Engineer: The target is a DUF1987 domain-containing protein from a Bacteroidota bacterium.

Target sequence: MHKGNTGRGDYRFCGEKFLSMYLEIPPSAMSPHVIFKDGVLVIEGKSIPQQSAPFFEPLLKALNDYSLFPNQETRIELRVEYLNSDSMRSLMNIMIIAEKIYLAGHKVQVDWYYQDENDIIYDAGTIFQSLVEVPIYLKKKE

Starting minibinder sequence: MEDEERKKRRKEYQREFDELWRILYRRFSSGSDPEEREYAKRIIEIILKIMYELRKDELKREAEKKQ

Here is the predicted structure of the unmutated complex.
Amino acid sequence: MHKGNTGRGDYRFCGEKFLSMYLEIPPSAMSPHVIFKDGVLVIEGKSIPQQSAPFFEPLLKALNDYSLFPNQETRIELRVEYLNSDSMRSLMNIMIIAEKIYLAGHKVQVDWYYQDENDIIYDAGTIFQSLVEVPIYLKKKE
Amino acid sequence: MEDEERKKRRKEYQREFDELWRILYRRFSSGSDPEEREYAKRIIEIILKIMYELRKDELKREAEKKQ
Repeated sequence: MHKGNTGRGDYRFCGEKFLSMYLEIPPSAMSPHVIFKDGVLVIEGKSIPQQSAPFFEPLLKALNDYSLFPNQETRIELRVEYLNSDSMRSLMNIMIIAEKIYLAGHKVQVDWYYQDENDIIYDAGTIFQSLVEVPIYLKKKE
Repeated sequence: MEDEERKKRRKEYQREFDELWRILYRRFSSGSDPEEREYAKRIIEIILKIMYELRKDELKREAEKKQ
């Protein structure tokens, strides 16, 4: 009866990209400060919420929408002090989206900040370096 | 019924896992001898590898369903 019309999906993603150009989640005692603007994501602080998925869900939606039409360059700055296991799962999802953008041919860089080489944060950084295909640079905090 | 019970069990396991993660992270990284810290690092490495593989599998299955 009808010819296939497939333009709908692209149309929707473009609209969501405009809405996701800026996202800020203020920090709390249990959750980090999150800023995503113009292809630059910054996550800073401790993440120990009872359930991290609701906290990170807006960011993951914004990153997924962004990944459909990413900027030529994307930067991710991870300045985390501690992540509970649920937050680590959310971070893994973030890193996999970053990997997807990178493998699609766009420039992506992750700066992973650590305080001390004896901290598990440093070790987690080295593990992510070997696990995901996106470039991760370990940087010592001052 | 079954889906709701499975979801409830999964949330309980996640909570229990987070408690273990917190204990492991704090006890082995902040005051433990070198051997205990190394054991904690190995556990975290295994957990992250499993998380990565499971998530990649989920995304592959989701993409196949949409085809």

Analyst: Every structure and outcome here is a computed prediction, and none comes from a measurement.

Engineer: What do E45N and L48H do together in the binder's second helix?

Analyst: Predicted binding is far weaker, so the starting design remains the parent, the best design so far. Its Glu45 rests against target Ile127, and its Leu48 sits among target Met88, Met92, Ile127 and Phe128. The variant cannot be placed reliably. A polar histidine probably suits that hydrophobic patch poorly, but either replacement could be responsible.

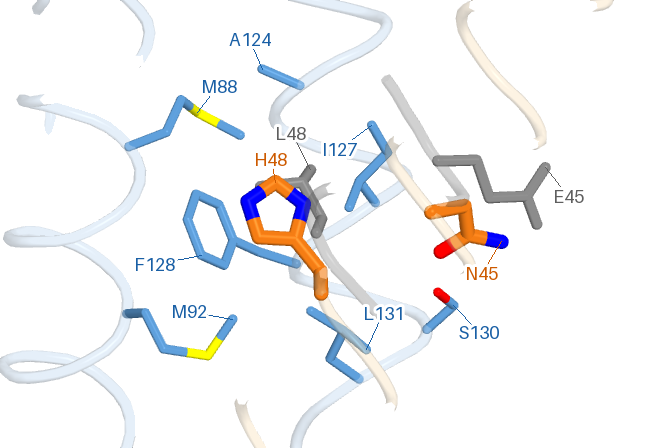
L48H and E45N near target Met88, Met92, Ile127 and Phe128, with old side chains gray, new ones orange and target residues blue. In every panel, a dashed line is a polar contact in that particular model; a bond that most other predictions lack is treated as absent in the text.

Engineer: How does Y25M, in the first helix, fare?

Analyst: Predicted binding is about the same, and the parent stays. Binder Tyr25 lies against target Tyr82 and Ile120, whereas methionine only grazes Asn84 and Ile120. Binder Phe28 gains contact with target Asp123 while some packing elsewhere disappears, so the changes may offset each other.

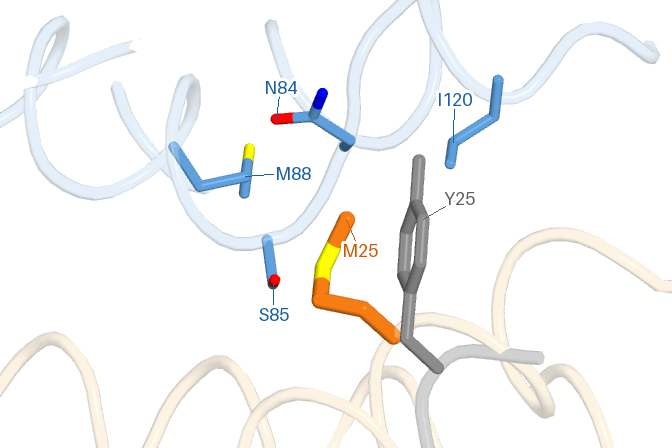
Y25M near target Asn84 and Ile120, with the old binder laid onto the new pose.

Engineer: And D18Y with Y25L, both in that helix?

Analyst: The pair makes predicted binding much weaker and is dropped. Binder Asp18 hydrogen-bonds to target Ser85, including its backbone, and a bulky tyrosine may not fit there. Leucine also removes the ring that meets target Tyr82 and Ile120. With no dependable pose, both explanations remain guesses.

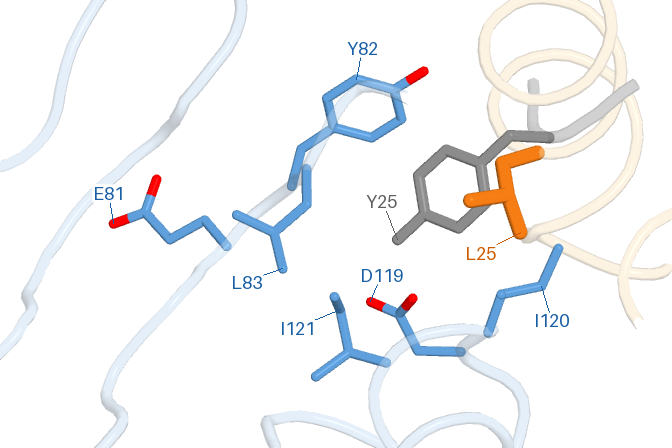
Y25L near target Tyr82 and Ile120, with the variant laid onto the parent's pose.

Engineer: What about R22M in the first helix and K56A in the second?

Analyst: Predicted binding is weaker, so neither is kept. Binder Met22 settles against target Tyr82, which arginine hardly reaches. However, alanine gives up the lysine's packing against target Ile96 and its salt bridge to Glu99, and binder Tyr52 loses target Leu131. Those losses plausibly outweigh the gain.

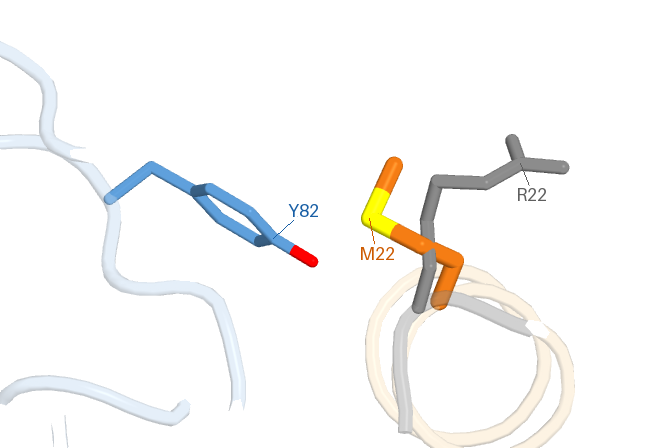
R22M beside target Tyr82.

Engineer: What happens with Y52N alone, in the second helix?

Analyst: Binding is predicted to be far weaker, and the parent stands. Binder Tyr52 contacts target Met92, Ile96, Glu99, Leu131 and Val132, with a hydrogen bond to Glu99. The variant has no trustworthy placement. Asparagine can form hydrogen bonds too, but is probably too short to span this site.

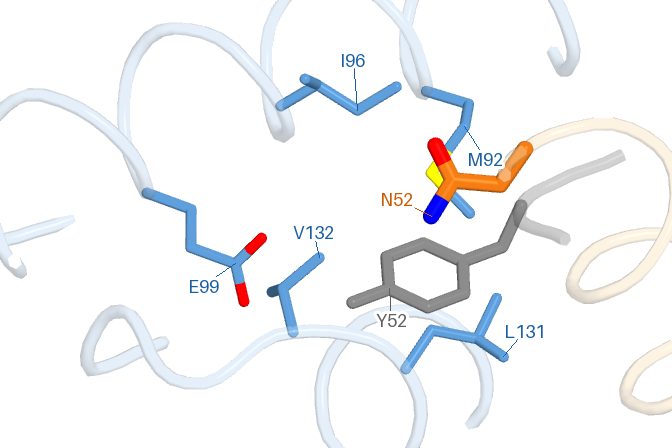
Y52N among target Met92, Ile96, Glu99, Leu131 and Val132.

Engineer: And Y52K at the same position?

Analyst: Predicted binding is far stronger, and this becomes the parent. Binder Lys52 still lies against target Ile96 and Leu131, but now forms a salt bridge with Glu99 and a hydrogen bond to the Leu131 backbone. A long hydrocarbon stem with a positive tip seems to suit this greasy surface bordered by an acid.

The pose also shifts. Binder Trp21 trades packing against target Asn84 and Met88 for contact with Arg89 and a hydrogen bond to the Ser85 backbone. Binder Tyr25 leaves target Tyr82 and hydrogen-bonds to the Leu83 backbone. Some of the gain may come from this reseating.

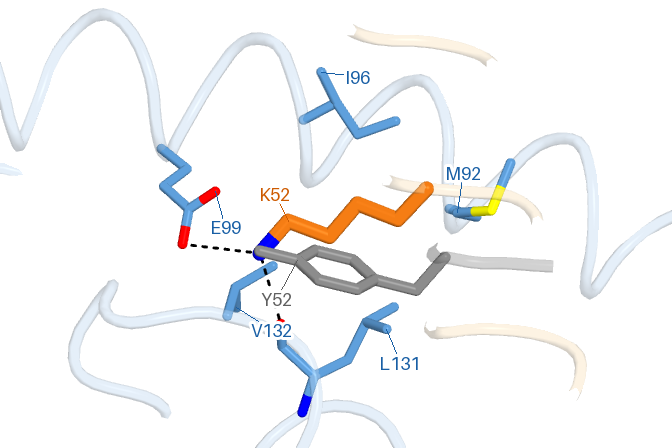
Y52K with target Ile96, Glu99 and Leu131.

Engineer: From that parent, what does D18K do?

Analyst: It leaves predicted binding much weaker and is discarded. In this parent, binder Asp18 forms a salt bridge with target Arg89. Lysine would put like charges together, a likely cause, although the variant's position is too uncertain to show it.

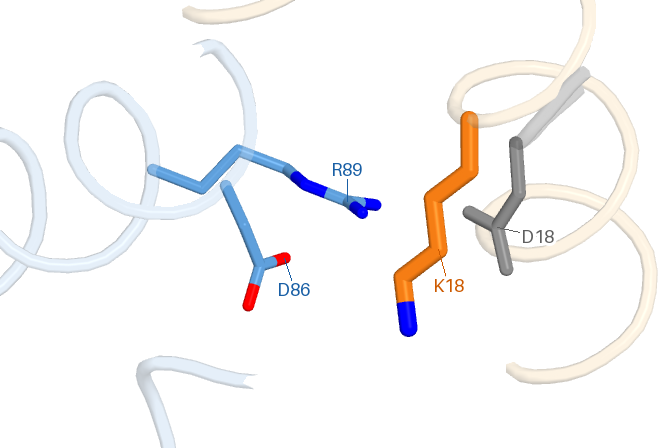
D18K near target Asp86 and Arg89, with the variant laid onto the parent's pose.

Engineer: How about R55N, in the second helix?

Analyst: Predicted binding weakens, so binder Arg55 stays. The arginine leans on target Ile96, while asparagine instead hydrogen-bonds to target Asn93. Binder Phe17 and Asp18 gain contacts, but binder Trp21 and Tyr25 lose their hydrogen bonds to the target backbone. The new contacts apparently do not make up for the old ones.

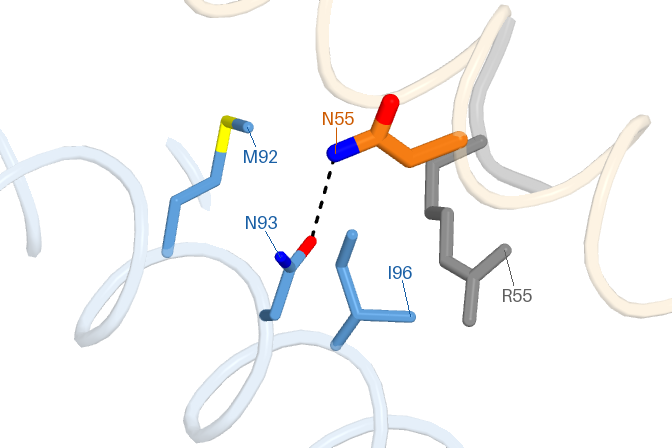
R55N beside target Met92, Asn93 and Ile96.

Engineer: What comes of combining Y25T and K52R?

Analyst: Far weaker predicted binding, and neither is carried forward. Binder Tyr25 covers target Leu83, Asn84, Ser85, Met88 and Ile120, whereas the small threonine keeps only Ile120. Binder Arg52 retains target Ile96 and the Glu99 salt bridge but loses Leu131. Both positions give up their hydrogen bonds to the target backbone, as does binder Trp21. The trial cannot apportion the damage, but it suggests that preserving the salt bridge is not enough.

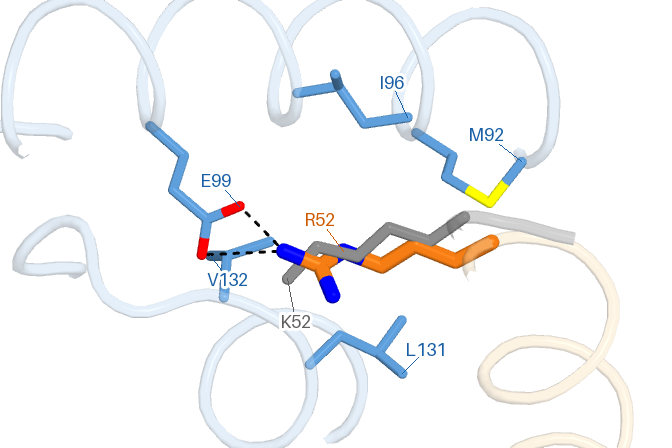
K52R with target Ile96, Glu99 and Leu131.

Engineer: What about R22E with L48M?

Analyst: Predicted binding is stronger, and both enter the parent. Binder Glu22 hydrogen-bonds to target Ser85, which arginine only brushes. Binder Met48 keeps leucine's contacts with target Met92 and Leu131 and adds Met88 and Phe128. Its longer, flexible chain may fill the hydrophobic patch better, though neither replacement can be credited alone.

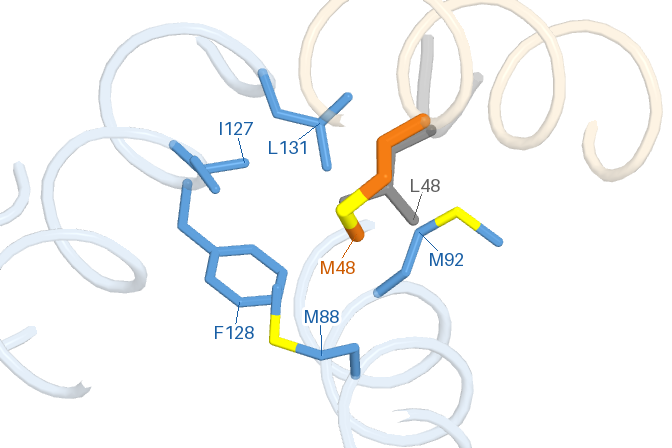
L48M among target Met88, Met92, Phe128 and Leu131.

Engineer: How do Y25W and K56L compare with that parent?

Analyst: Predicted binding is essentially unchanged, so they are not adopted. Binder Trp25 covers the same target residues as tyrosine and adds Ile120, but lacks the hydrogen bond to the Leu83 backbone, perhaps an even trade. Binder Lys56 now only skims target Ile96 and Glu99, and leucine skims Ile96, so little seems at stake there.

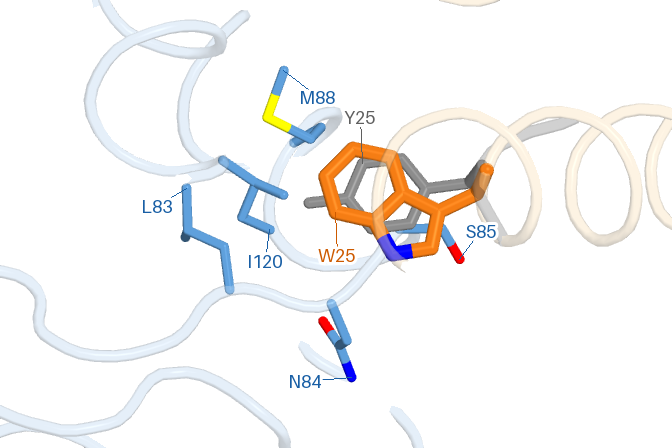
Y25W near target Leu83, Asn84, Ser85, Met88 and Ile120.

Engineer: And Y25W by itself?

Analyst: Predicted binding again holds level, and the parent keeps Tyr25. The same exchange appears, with packing against target Ile120 gained and the bond to target Leu83 lost. Either large aromatic ring seems able to cover this surface.

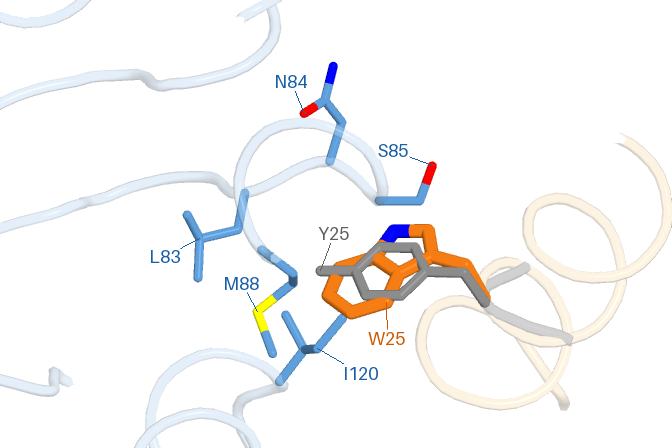
Y25W beside target Leu83, Met88 and Ile120.

Engineer: What do F17M in the first helix and L59A in the second do?

Analyst: They weaken predicted binding and are set aside. Binder residue 17 scarcely meets target Arg89 as either phenylalanine or methionine, and binder Ala59 loses only leucine's glancing contact with target Ile96. The contacts do not explain this result.

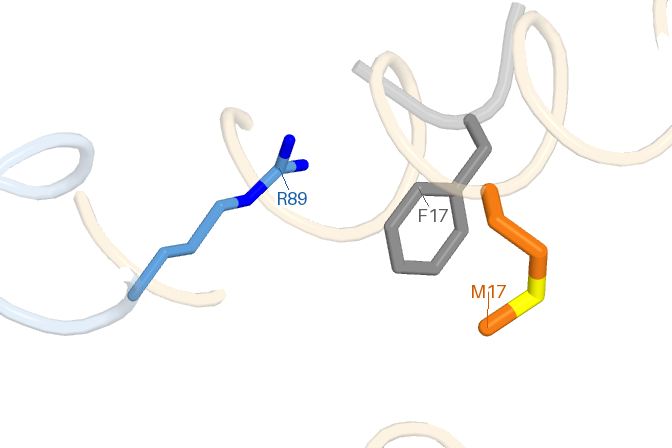
F17M beside target Arg89.

Engineer: And D18N with K65E, near the binder's C terminus?

Analyst: There is no appreciable change in predicted binding, so the parent remains. Binder Asn18 replaces the salt bridge to target Arg89 with a hydrogen bond, which suggests that a neutral polar partner can serve. Binder residue 65 makes no lasting contact in either form.

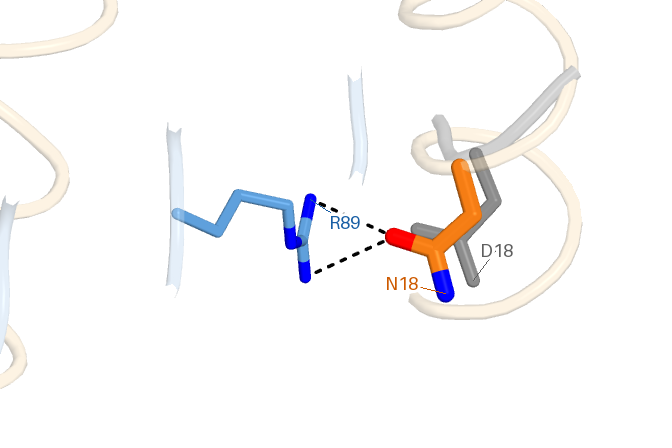
D18N beside target Arg89.

Engineer: What happens when Y25W comes with S29V, one helical turn away?

Analyst: Predicted binding becomes far weaker, and the pair is dropped. The pose shifts, with binder residue 29 moving from target Ile120 to Ser85 and Met88, the only residues that binder Trp25 still holds. Binder Trp21 loses target Ser85, and binder Met48 loses target Met88. New salt bridges, from binder Lys52 to target Glu133 and binder Arg55 to target Glu99, do not appear to compensate. Since Y25W alone is neutral, S29V is implicated, by itself or together with tryptophan. Its branched side chain may crowd the ring.

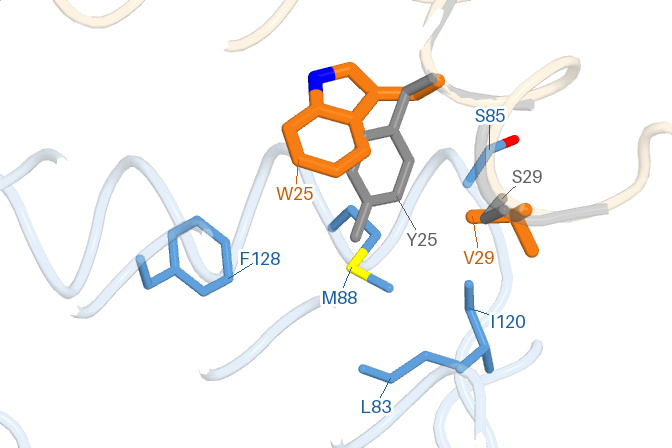
Y25W and S29V near target Ser85, Met88 and Ile120, with the old binder laid onto the new pose.

Engineer: How does S32T, in the binder's loop, turn out?

Analyst: Predicted binding stays much the same, and the parent is retained. Neither serine nor threonine steadily contacts the target, which fits the lack of effect.

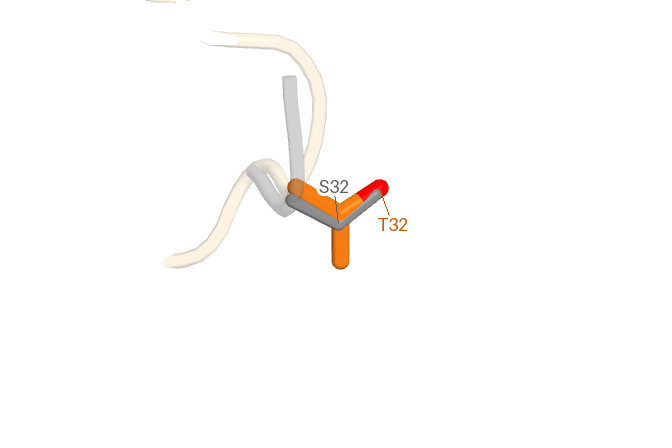
S32T, with no target residue close enough to be drawn.

Engineer: What about E22Q with K52L?

Analyst: Weaker binding is predicted, so neither is kept. Binder Gln22 loses the hydrogen bond to target Ser85. Binder Leu52 sits against target Met92 and Ile96, but its side chain cannot bond to Glu99 or the Leu131 backbone. Binder Lys56 picks up a salt bridge to target Glu99, apparently without restoring what is lost. Either replacement could contribute.

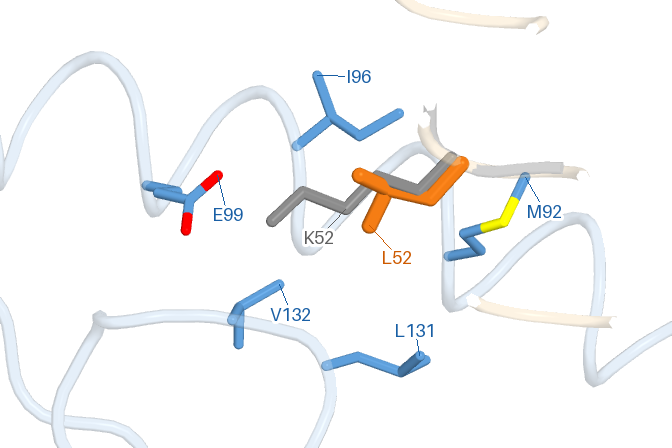
K52L among target Met92, Ile96, Glu99 and Leu131.

Engineer: And D18K with E22W?

Analyst: Predicted binding is much weaker, leaving the parent in place. No reliable pose emerges. The replacements remove the binder's acidic partners for target Arg89 and Ser85. D18K alone is already very damaging in an earlier parent, so this trial says little about the tryptophan.

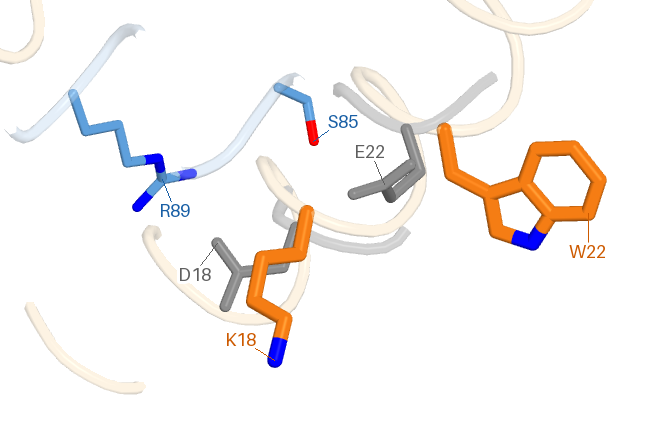
E22W and D18K near target Ser85 and Arg89, with the variant laid onto the parent's pose.

Engineer: Which design is best overall?

Analyst: The one carrying Y52K, R22E and L48M. Its predicted binding is far stronger than the starting design's, and its interface is modelled with confidence.

Final sequence: MEDEERKKRRKEYQREFDELWEILYRRFSSGSDPEEREYAKRIIEIIMKIMKELRKDELKREAEKKQ

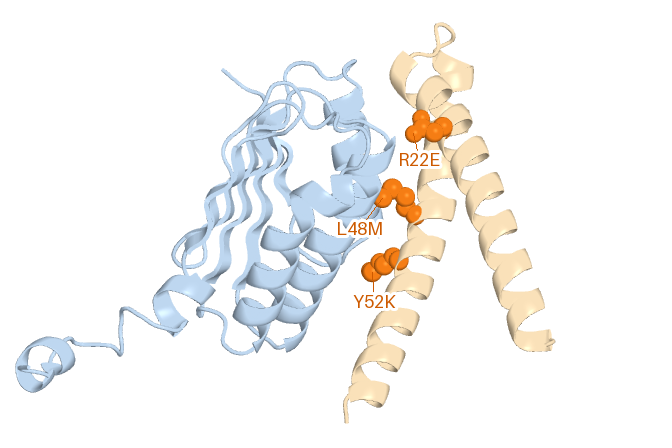
The whole final complex, with the target pale blue, the binder pale orange and side chains that differ from the start as orange spheres.

Engineer: What does this target want from a binder?

Analyst: The predictions most clearly favor lysine at binder position 52, lying along target Ile96 and Leu131 while reaching Glu99 and the Leu131 backbone. They also favor a hydrophobic side chain at position 48 against target Met88, Met92 and Phe128, and a hydrogen-bond acceptor at 22 for target Ser85, although methionine and glutamate show their benefit only as a pair.

Binder position 18 suits aspartate, or apparently asparagine, facing target Arg89. Position 25 suits tyrosine or tryptophan, with methionine tolerated in the starting design. Position 55 does better with arginine against target Ile96 than with asparagine. Binder Trp21 holds target Ser85, and binder Phe28 and Lys41 meet target Asp123 and Ile127, but no trial replaces them.

The predictions argue against lysine at binder position 18 and a short polar residue at 52. On the less direct evidence of paired replacements, they also discourage a polar residue at 48, a small one at 25, and valine at 29 beside tryptophan at 25. Overall, they favor covering the target's hydrophobic patch while keeping the hydrogen bonds and charge pairs around its edge.